# Edits to a minibinder against [acyl-carrier-protein] S-malonyltransferase

The target was an [acyl-carrier-protein] S-malonyltransferase from an Actinomycetes bacterium.

Target sequence: MARAATLEASSMAAVVGGEQEIVLDHLTNLGLFAANYNGKGQIVAAGSSAKIQELIDSPPPGTRVVGLAVAGAFHTSFMETAKVELGSLASSIRTENPKLLLWSNSDGARVDSGDKFLELLINQVSNPVRWDLTMDSMVSYGVSAVIELLPGGTLTGIAKRAMPGVATLALKSPEDLEKAVAFVREQV

Starting binder sequence: QEYSDEERVKVNIILKLNLFSDGDPEIQEINRQILDELVRRFDGERVEFQLSIRPSDSSALDALQ

This is the structural model for those sequences.
Amino acid sequence: MARAATLEASSMAAVVGGEQEIVLDHLTNLGLFAANYNGKGQIVAAGSSAKIQELIDSPPPGTRVVGLAVAGAFHTSFMETAKVELGSLASSIRTENPKLLLWSNSDGARVDSGDKFLELLINQVSNPVRWDLTMDSMVSYGVSAVIELLPGGTLTGIAKRAMPGVATLALKSPEDLEKAVAFVREQV
Amino acid sequence: QEYSDEERVKVNIILKLNLFSDGDPEIQEINRQILDELVRRFDGERVEFQLSIRPSDSSALDALQ
């Protein structure tokens, strides 16, 4: 991962607001990629550091662009070398099928095969995270509560905005297990 | 009150997985234990647990909060 990032200077920036199609067209015109689709008007852009700086300097209409302190352009083709290395290591990993309903981050669909999910995770190294689609699937399925495991807090804000009416809890420490139990009992 | 499966409480558990570093295997073991204990404690109750695994990024999401 870090090696791939150092081969060509790359970075990421969050684009908040604006119309998604206009933002995506703007990124394409700059030669940048949409790395994360986080819902509620947030796209994380990734690509060369020079092009990320151009995005920051000339944001799309109605947006706010915030440069991110990251090591490289994750979830883009910039990471193909890291993806190949991960794929090689993963070929020796034995998987089991999920016992719980499992949602994909690539298209928001249910995954019922461990081998398929591992393949999706490996592909995610160089491909976008579609968390927006996953949250849409949760809402459509009737999810009433979400618990973010350790380290918690980074996704609960997004969930509150994207899934109003869905209760959220972020776990911050191992001792929060009992808080999680109480949280679930409140939902029953 | 128990007339359909749609009356089950549906709880999604979000697990973050860091593909871009060594990860933190101690944290992930704690997460596994938490998930297993939640499922065990509510076995037979009208609760459906689901799992979402998201590749962990840098602190991009934190910068916007």

Every structure and binding outcome below came from computation, not measurement.

1. The first mutant carried Leu19Phe, in a binder loop where leucine had packed against the target's Leu121 and Val125. It was predicted to bind about as well as the starting design, which remained the running best. Phenylalanine kept only the Leu121 contact, so the larger ring apparently found no extra surface to cover.

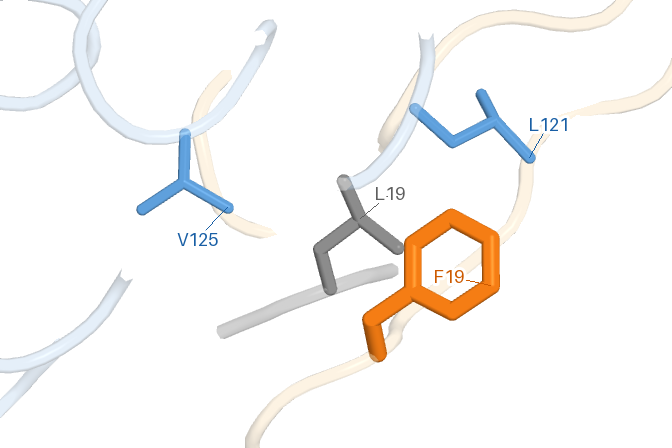
Leu19Phe beside the target's Leu121 and Val125, with the old side chain gray, the new one orange and target residues blue. These views use one predicted model apiece and draw its polar contacts as dashes; the description keeps to bonds found in a majority of the models.

2. This mutant combined Phe20Leu, Asn31Ser, Arg54Tyr and Asp57Phe. Phe20 had touched a target patch including Phe74, His75 and Val125, and Asn31 the target's Leu149 and Leu150. Arg54, in the second strand, had hydrogen-bonded to the target's Asn38, and Asp57 to its Asn36 and His75. The predicted effect was neutral, and the edits were dropped. Leu20 retained only Phe74, but Phe57 covered that patch, while Tyr54 bonded to both target asparagines. Gains and losses may have cancelled.

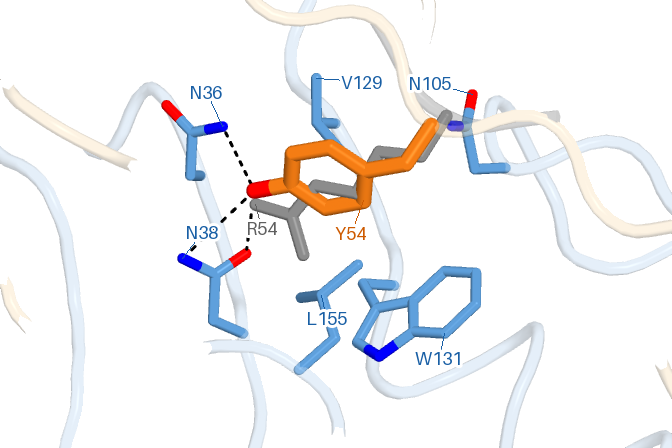
Arg54Tyr among the target's Asn36, Asn38, Val129, Trp131 and Leu155.

3. Val9Ile, Ile14Trp, Ile34Val and Val47Leu altered four hydrophobic residues. In the first strand, Val9 had touched the target's Gln187 and Val188, and Ile14 its Trp131 and Val146; Ile34 had met its Leu171, and Val47 its Val184. With these edits, the binder was predicted to hold the target just as firmly, and none was kept. Trp14 reached further, to the target's Met135, Met138 and Met163 among others, but the added packing brought no net benefit in this combination.

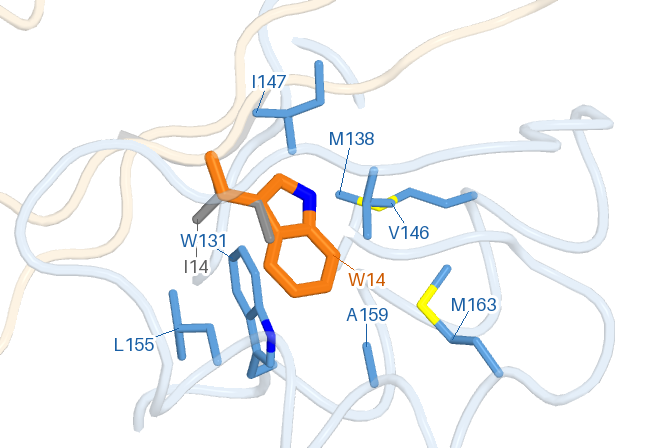
Ile14Trp among the target's Trp131, Met138, Val146, Leu155 and Met163.

4. Arg54Tyr was paired with Ala63Gln. Besides its bond to the target's Asn38, Arg54 had packed against Val129, Trp131 and Leu155; Ala63, in the binder's second helix, had made no lasting contact. Judged against the running best, the pair conferred improved predicted binding and was carried forward. Tyr54 preserved the packing and added a bond to the target's Asn36, while Gln63 grazed its Val66, Gly67 and Ala69. A ring tipped with a hydroxyl plausibly suits this partly polar site, although neither edit was tested alone.

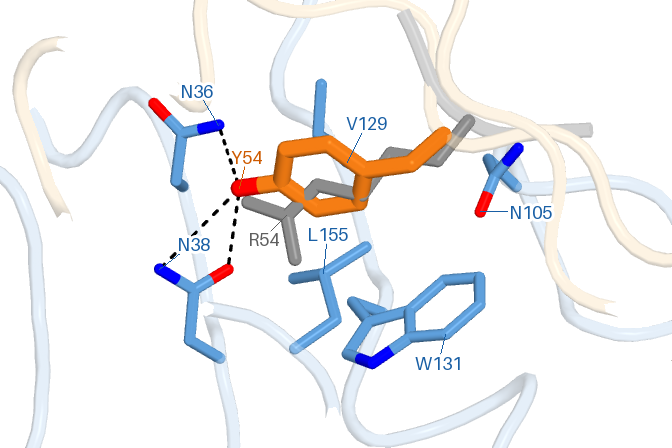
Arg54Tyr with the target's Asn36, Asn38, Val129, Trp131 and Leu155.

5. The next edits were Lys16Arg, Ser52Val, Tyr54Asn and Pro55Gly. Lys16, in the first strand, had formed a salt bridge with the target's Glu148. Ser52 had touched the target's Trp131, Tyr54 its two asparagines, and Pro55 its Asn105, Gln124 and Val129. When these edits were introduced, predicted binding declined, and they were discarded. Arg16 lacked the salt bridge, Asn54 traded both hydrogen bonds for one to the target's Asn105, and Gly55 gave up proline's packing. Any of these losses could have contributed.

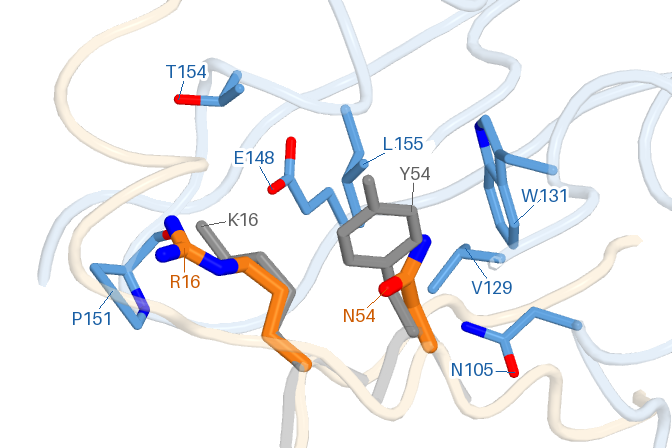
Tyr54Asn and Lys16Arg near the target's Asn105, Trp131, Glu148, Pro151 and Leu155.

6. Val11Ile was combined with Asp57Phe. Val11, in the first strand, had packed against the target's Ala145 and Ile147, while the loop residue Asp57 now only brushed its Val70. This mutant was expected to bind about the same, leaving the running best unchanged. Ile11 extended to the target's Val184 and Gln187, and Phe57 covered its Phe74, His75 and Val125. Lost first-strand contacts, including a backbone bond from the binder's Lys10, may have offset these gains.

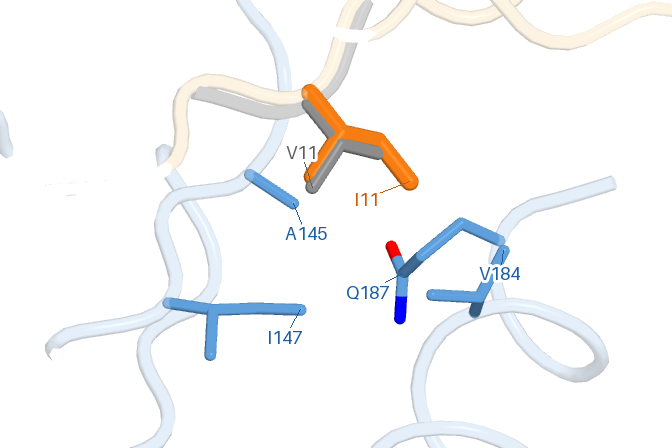
Val11Ile against the target's Ala145, Ile147, Val184 and Gln187.

7. This mutant carried Arg41Tyr, Glu45Gln, Tyr54Lys and Pro55Ala. Arg41, in the first helix, and Glu45, in the following loop, had formed salt bridges with the target's Glu178 and Arg185, respectively; Tyr54 and Pro55 had both touched its Val129. The predicted effect was unfavorable, and nothing was retained. Both bridges disappeared, although Tyr41 hydrogen-bonded to Arg185. Lys54 made neither of tyrosine's hydrogen bonds, and Ala55 touched only the target's Gln124. The cost was possibly shared among these changes.

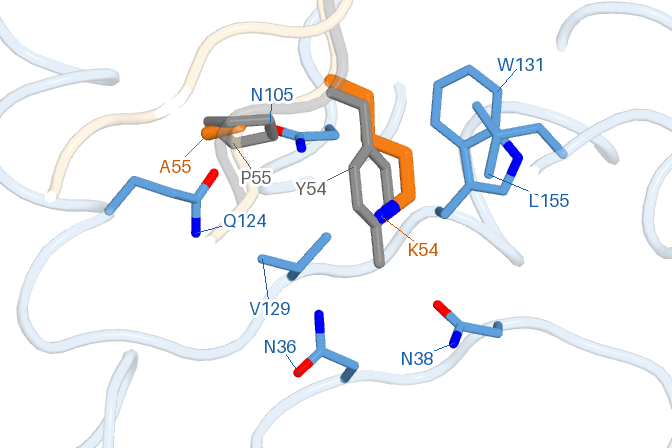
Tyr54Lys and Pro55Ala near the target's Asn36, Asn38, Gln124, Val129 and Trp131.

8. Glu45Phe alone replaced the binder's loop glutamate, which had paired with the target's Arg185. With this edit, the modelled binder held the target just as firmly, and the running best stood. Phe45 merely skimmed the target's Val188. The salt bridge therefore seemed dispensable, perhaps because water competes for charges at the rim of an interface.

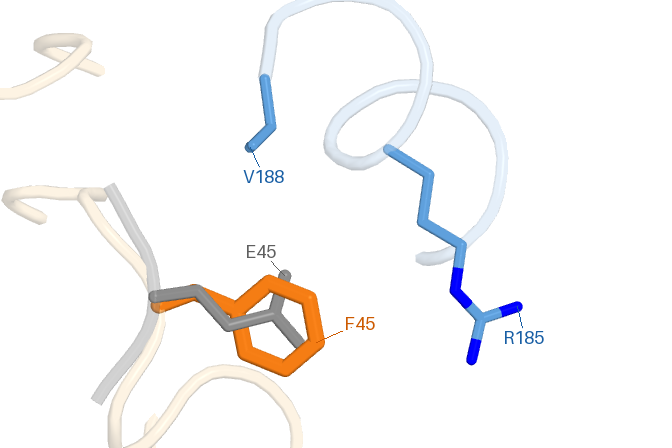
Glu45Phe beside the target's Arg185 and Val188.

9. Lys10Arg, Asn31Ala, Glu37Arg and Glu48Gln came together. Lys10 had bonded to the target's backbone at Tyr141, and Glu48 to the same tyrosine. In the first helix, Asn31 had bonded to the backbone of the target's Leu150, and Glu37 had touched its Leu177. Relative to the running best, the set conferred diminished predicted binding and was dropped. Arg37 kept its contact, but the other three lost those hydrogen bonds and some packing, which together may explain the decline.

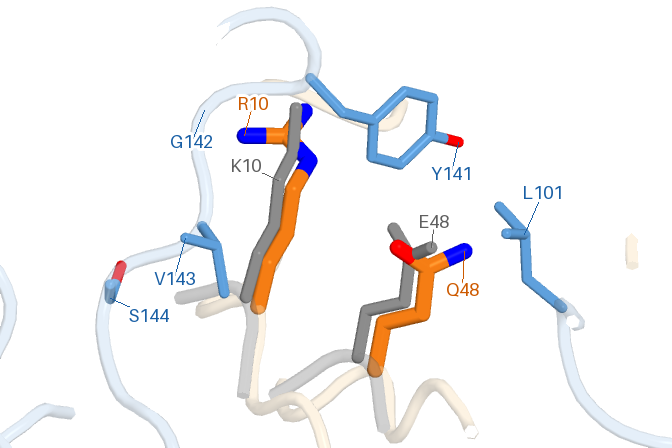
Lys10Arg and Glu48Gln around the target's Tyr141, Gly142, Val143 and Ser144.

10. The edits here were Asn31Tyr, Tyr54Lys, Leu61Phe and Gln65Glu. Asn31 had lain against the target's Leu149 and Leu150, and Tyr54 against its Trp131. Leu61 had packed on the target's Thr154, which the terminal Gln65 also grazed. On their introduction, predicted binding fell steeply, and the mutant was set aside. The binder could not be placed reliably, so no contacts could explain the result. Crowding by Tyr31 was one conceivable cause.

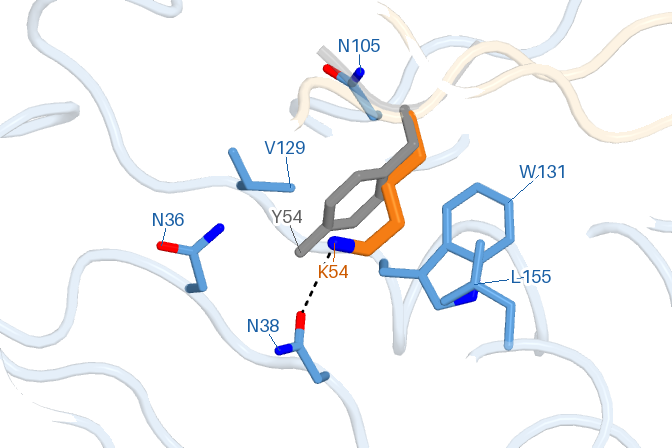
Tyr54Lys, with the target's Asn36, Asn38, Val129, Trp131 and Leu155.

11. Lys16Leu was tested alone. The lysine had paired with the target's Glu148, bonded to the backbone of its Pro151 and packed against its Leu155. This mutant was predicted to bind worse and was not kept. Leucine retained only the Leu155 contact, suggesting that the charged tip mattered. Since arginine had also missed the salt bridge in mutant 5, lysine's geometry probably counted as well.

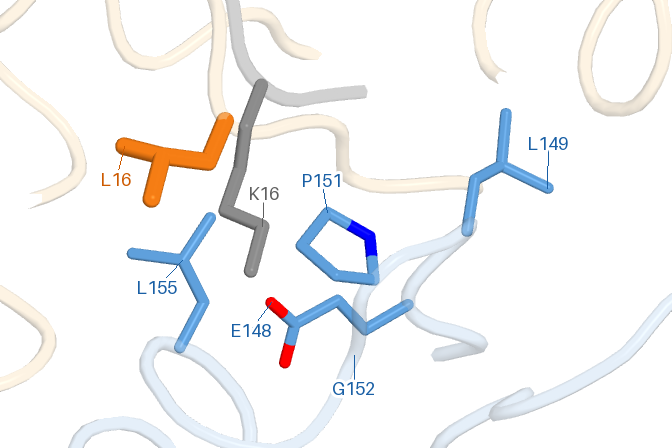
Lys16Leu near the target's Glu148, Pro151 and Leu155.

12. Phe20Trp enlarged a binder loop residue that had packed against the target's Phe74, His75, Met79 and Val125. Its computed effect was unfavorable, so phenylalanine stayed. Tryptophan touched only Phe74, probably because it fitted the patch poorly. Leucine had lost similar contacts without a net penalty in mutant 2, but there Phe57 may have compensated.

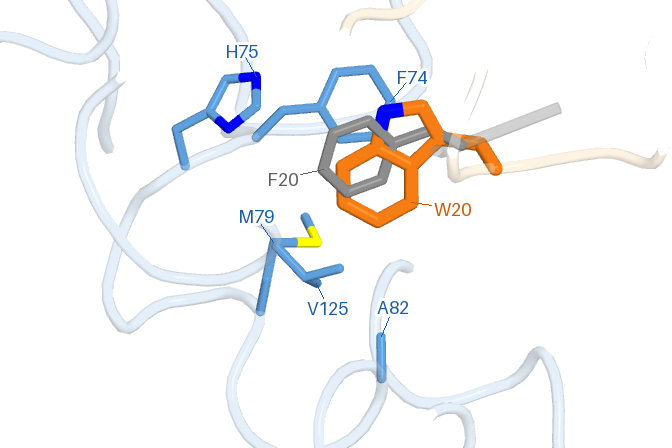
Phe20Trp beside the target's Phe74, His75, Met79 and Val125.

13. This mutant combined Val11Ile, Gln50Thr, Ser58Asp and Ala60Tyr. Val11 had touched the target's Ala145 and Ile147, and Gln50 its Leu101, Trp103 and Tyr141. Ser58 had grazed the target's Thr154, and Ala60, in the second helix, had met only its Leu68. With these edits, the binder was predicted to hold the target more firmly, and it became the running best. Tyr60 spread across the target's Met12, Val44, Leu68, Val70 and Phe74 and bonded to Asn36, while Asp58 bonded to Asn36 and His75. Thr50 added packing on Trp103, and Ile11 again reached Val184 and Gln187. Filling the space around position 60 was a plausible source of the gain, though no edit was isolated.

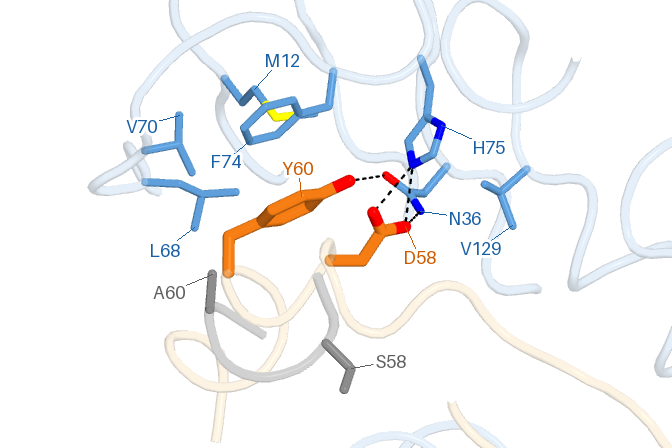
Ala60Tyr and Ser58Asp among the target's Met12, Asn36, Leu68, Val70, Phe74 and His75.

14. Glu48Leu changed a second-strand residue that had hydrogen-bonded to and packed against the target's Tyr141. Judged against the running best, it conferred improved predicted binding and was adopted. Leucine kept the packing without the bond. A nonpolar side chain may suit the aromatic ring better than a carboxylate, which is costly to strip of water. Glutamine, also uncharged but polar, had scarcely touched that ring in mutant 9.

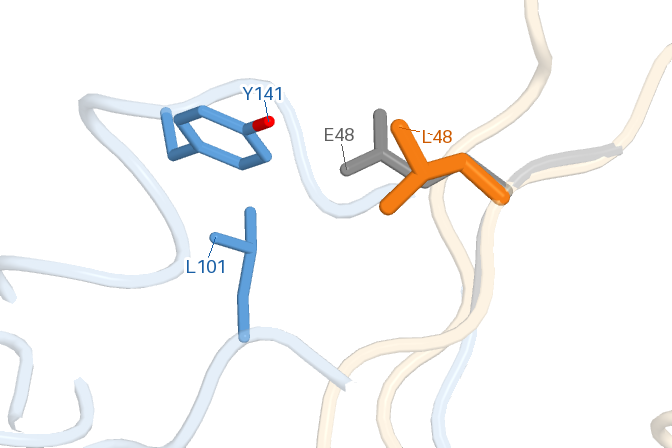
Glu48Leu beside the target's Leu101 and Tyr141.

15. Phe49Asp altered the neighboring strand residue, whose ring had packed against the target's Val184. When it was introduced, predicted binding dropped sharply, and phenylalanine was retained. Asp49 gained a backbone bond with the target's Leu101 and a hydrogen bond to its Tyr141, but lost Val184. Placing a charge in a hydrophobic site probably cost more than these bonds returned.

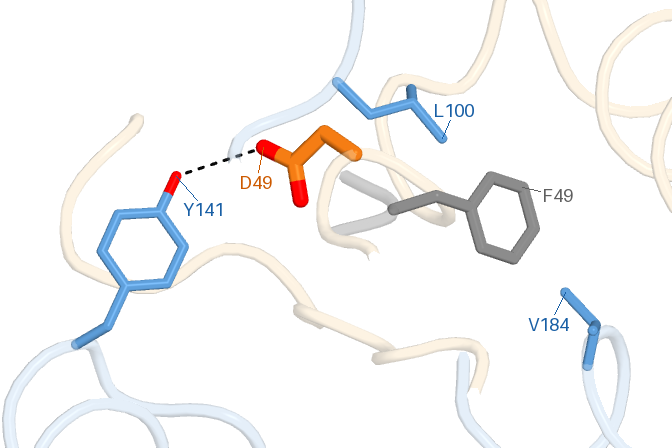
Phe49Asp near the target's Leu100, Tyr141 and Val184.

The best design overall was mutant 14, carrying Val11Ile, Glu48Leu, Gln50Thr, Arg54Tyr, Ser58Asp, Ala60Tyr and Ala63Gln. Its interface was modelled with confidence, and it was predicted to bind far better than the starting design.

Final binder sequence: QEYSDEERVKINIILKLNLFSDGDPEIQEINRQILDELVRRFDGERVLFTLSIYPSDDSYLDQLQ

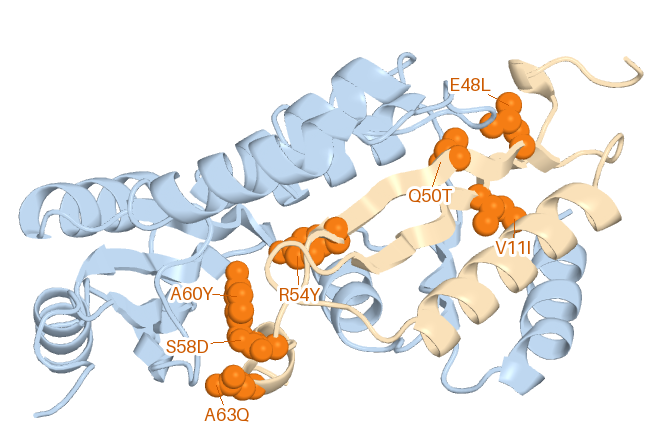
The final complex, with the target pale blue, the binder pale orange and side chains that differ from the start as orange spheres.

The predictions favored a binder whose strands paired with the target's backbone, through positions 10, 12 and 14 along Ser144 to Leu149, and position 51 along Leu101 to Trp103. Its first helix laid hydrophobic residues at 30, 34, 38 and 42 on the target's surface from Leu150 to Val184. Single edits supported lysine at binder position 16, facing the target's Glu148; phenylalanine at 20, by Phe74 and Val125; leucine at 48, on Tyr141; and phenylalanine at 49, on Val184. Combined edits supported, less certainly, tyrosines at 54 and 60 that both packed and bonded to the target's Asn36, with Asp58 nearby. The predictions disfavored aspartate at 49, leucine at 16, tryptophan at 20, and combinations that removed Tyr54 or several polar contacts at once. Extra bulk at binder positions 14, 19 and 45 brought no evident predicted benefit.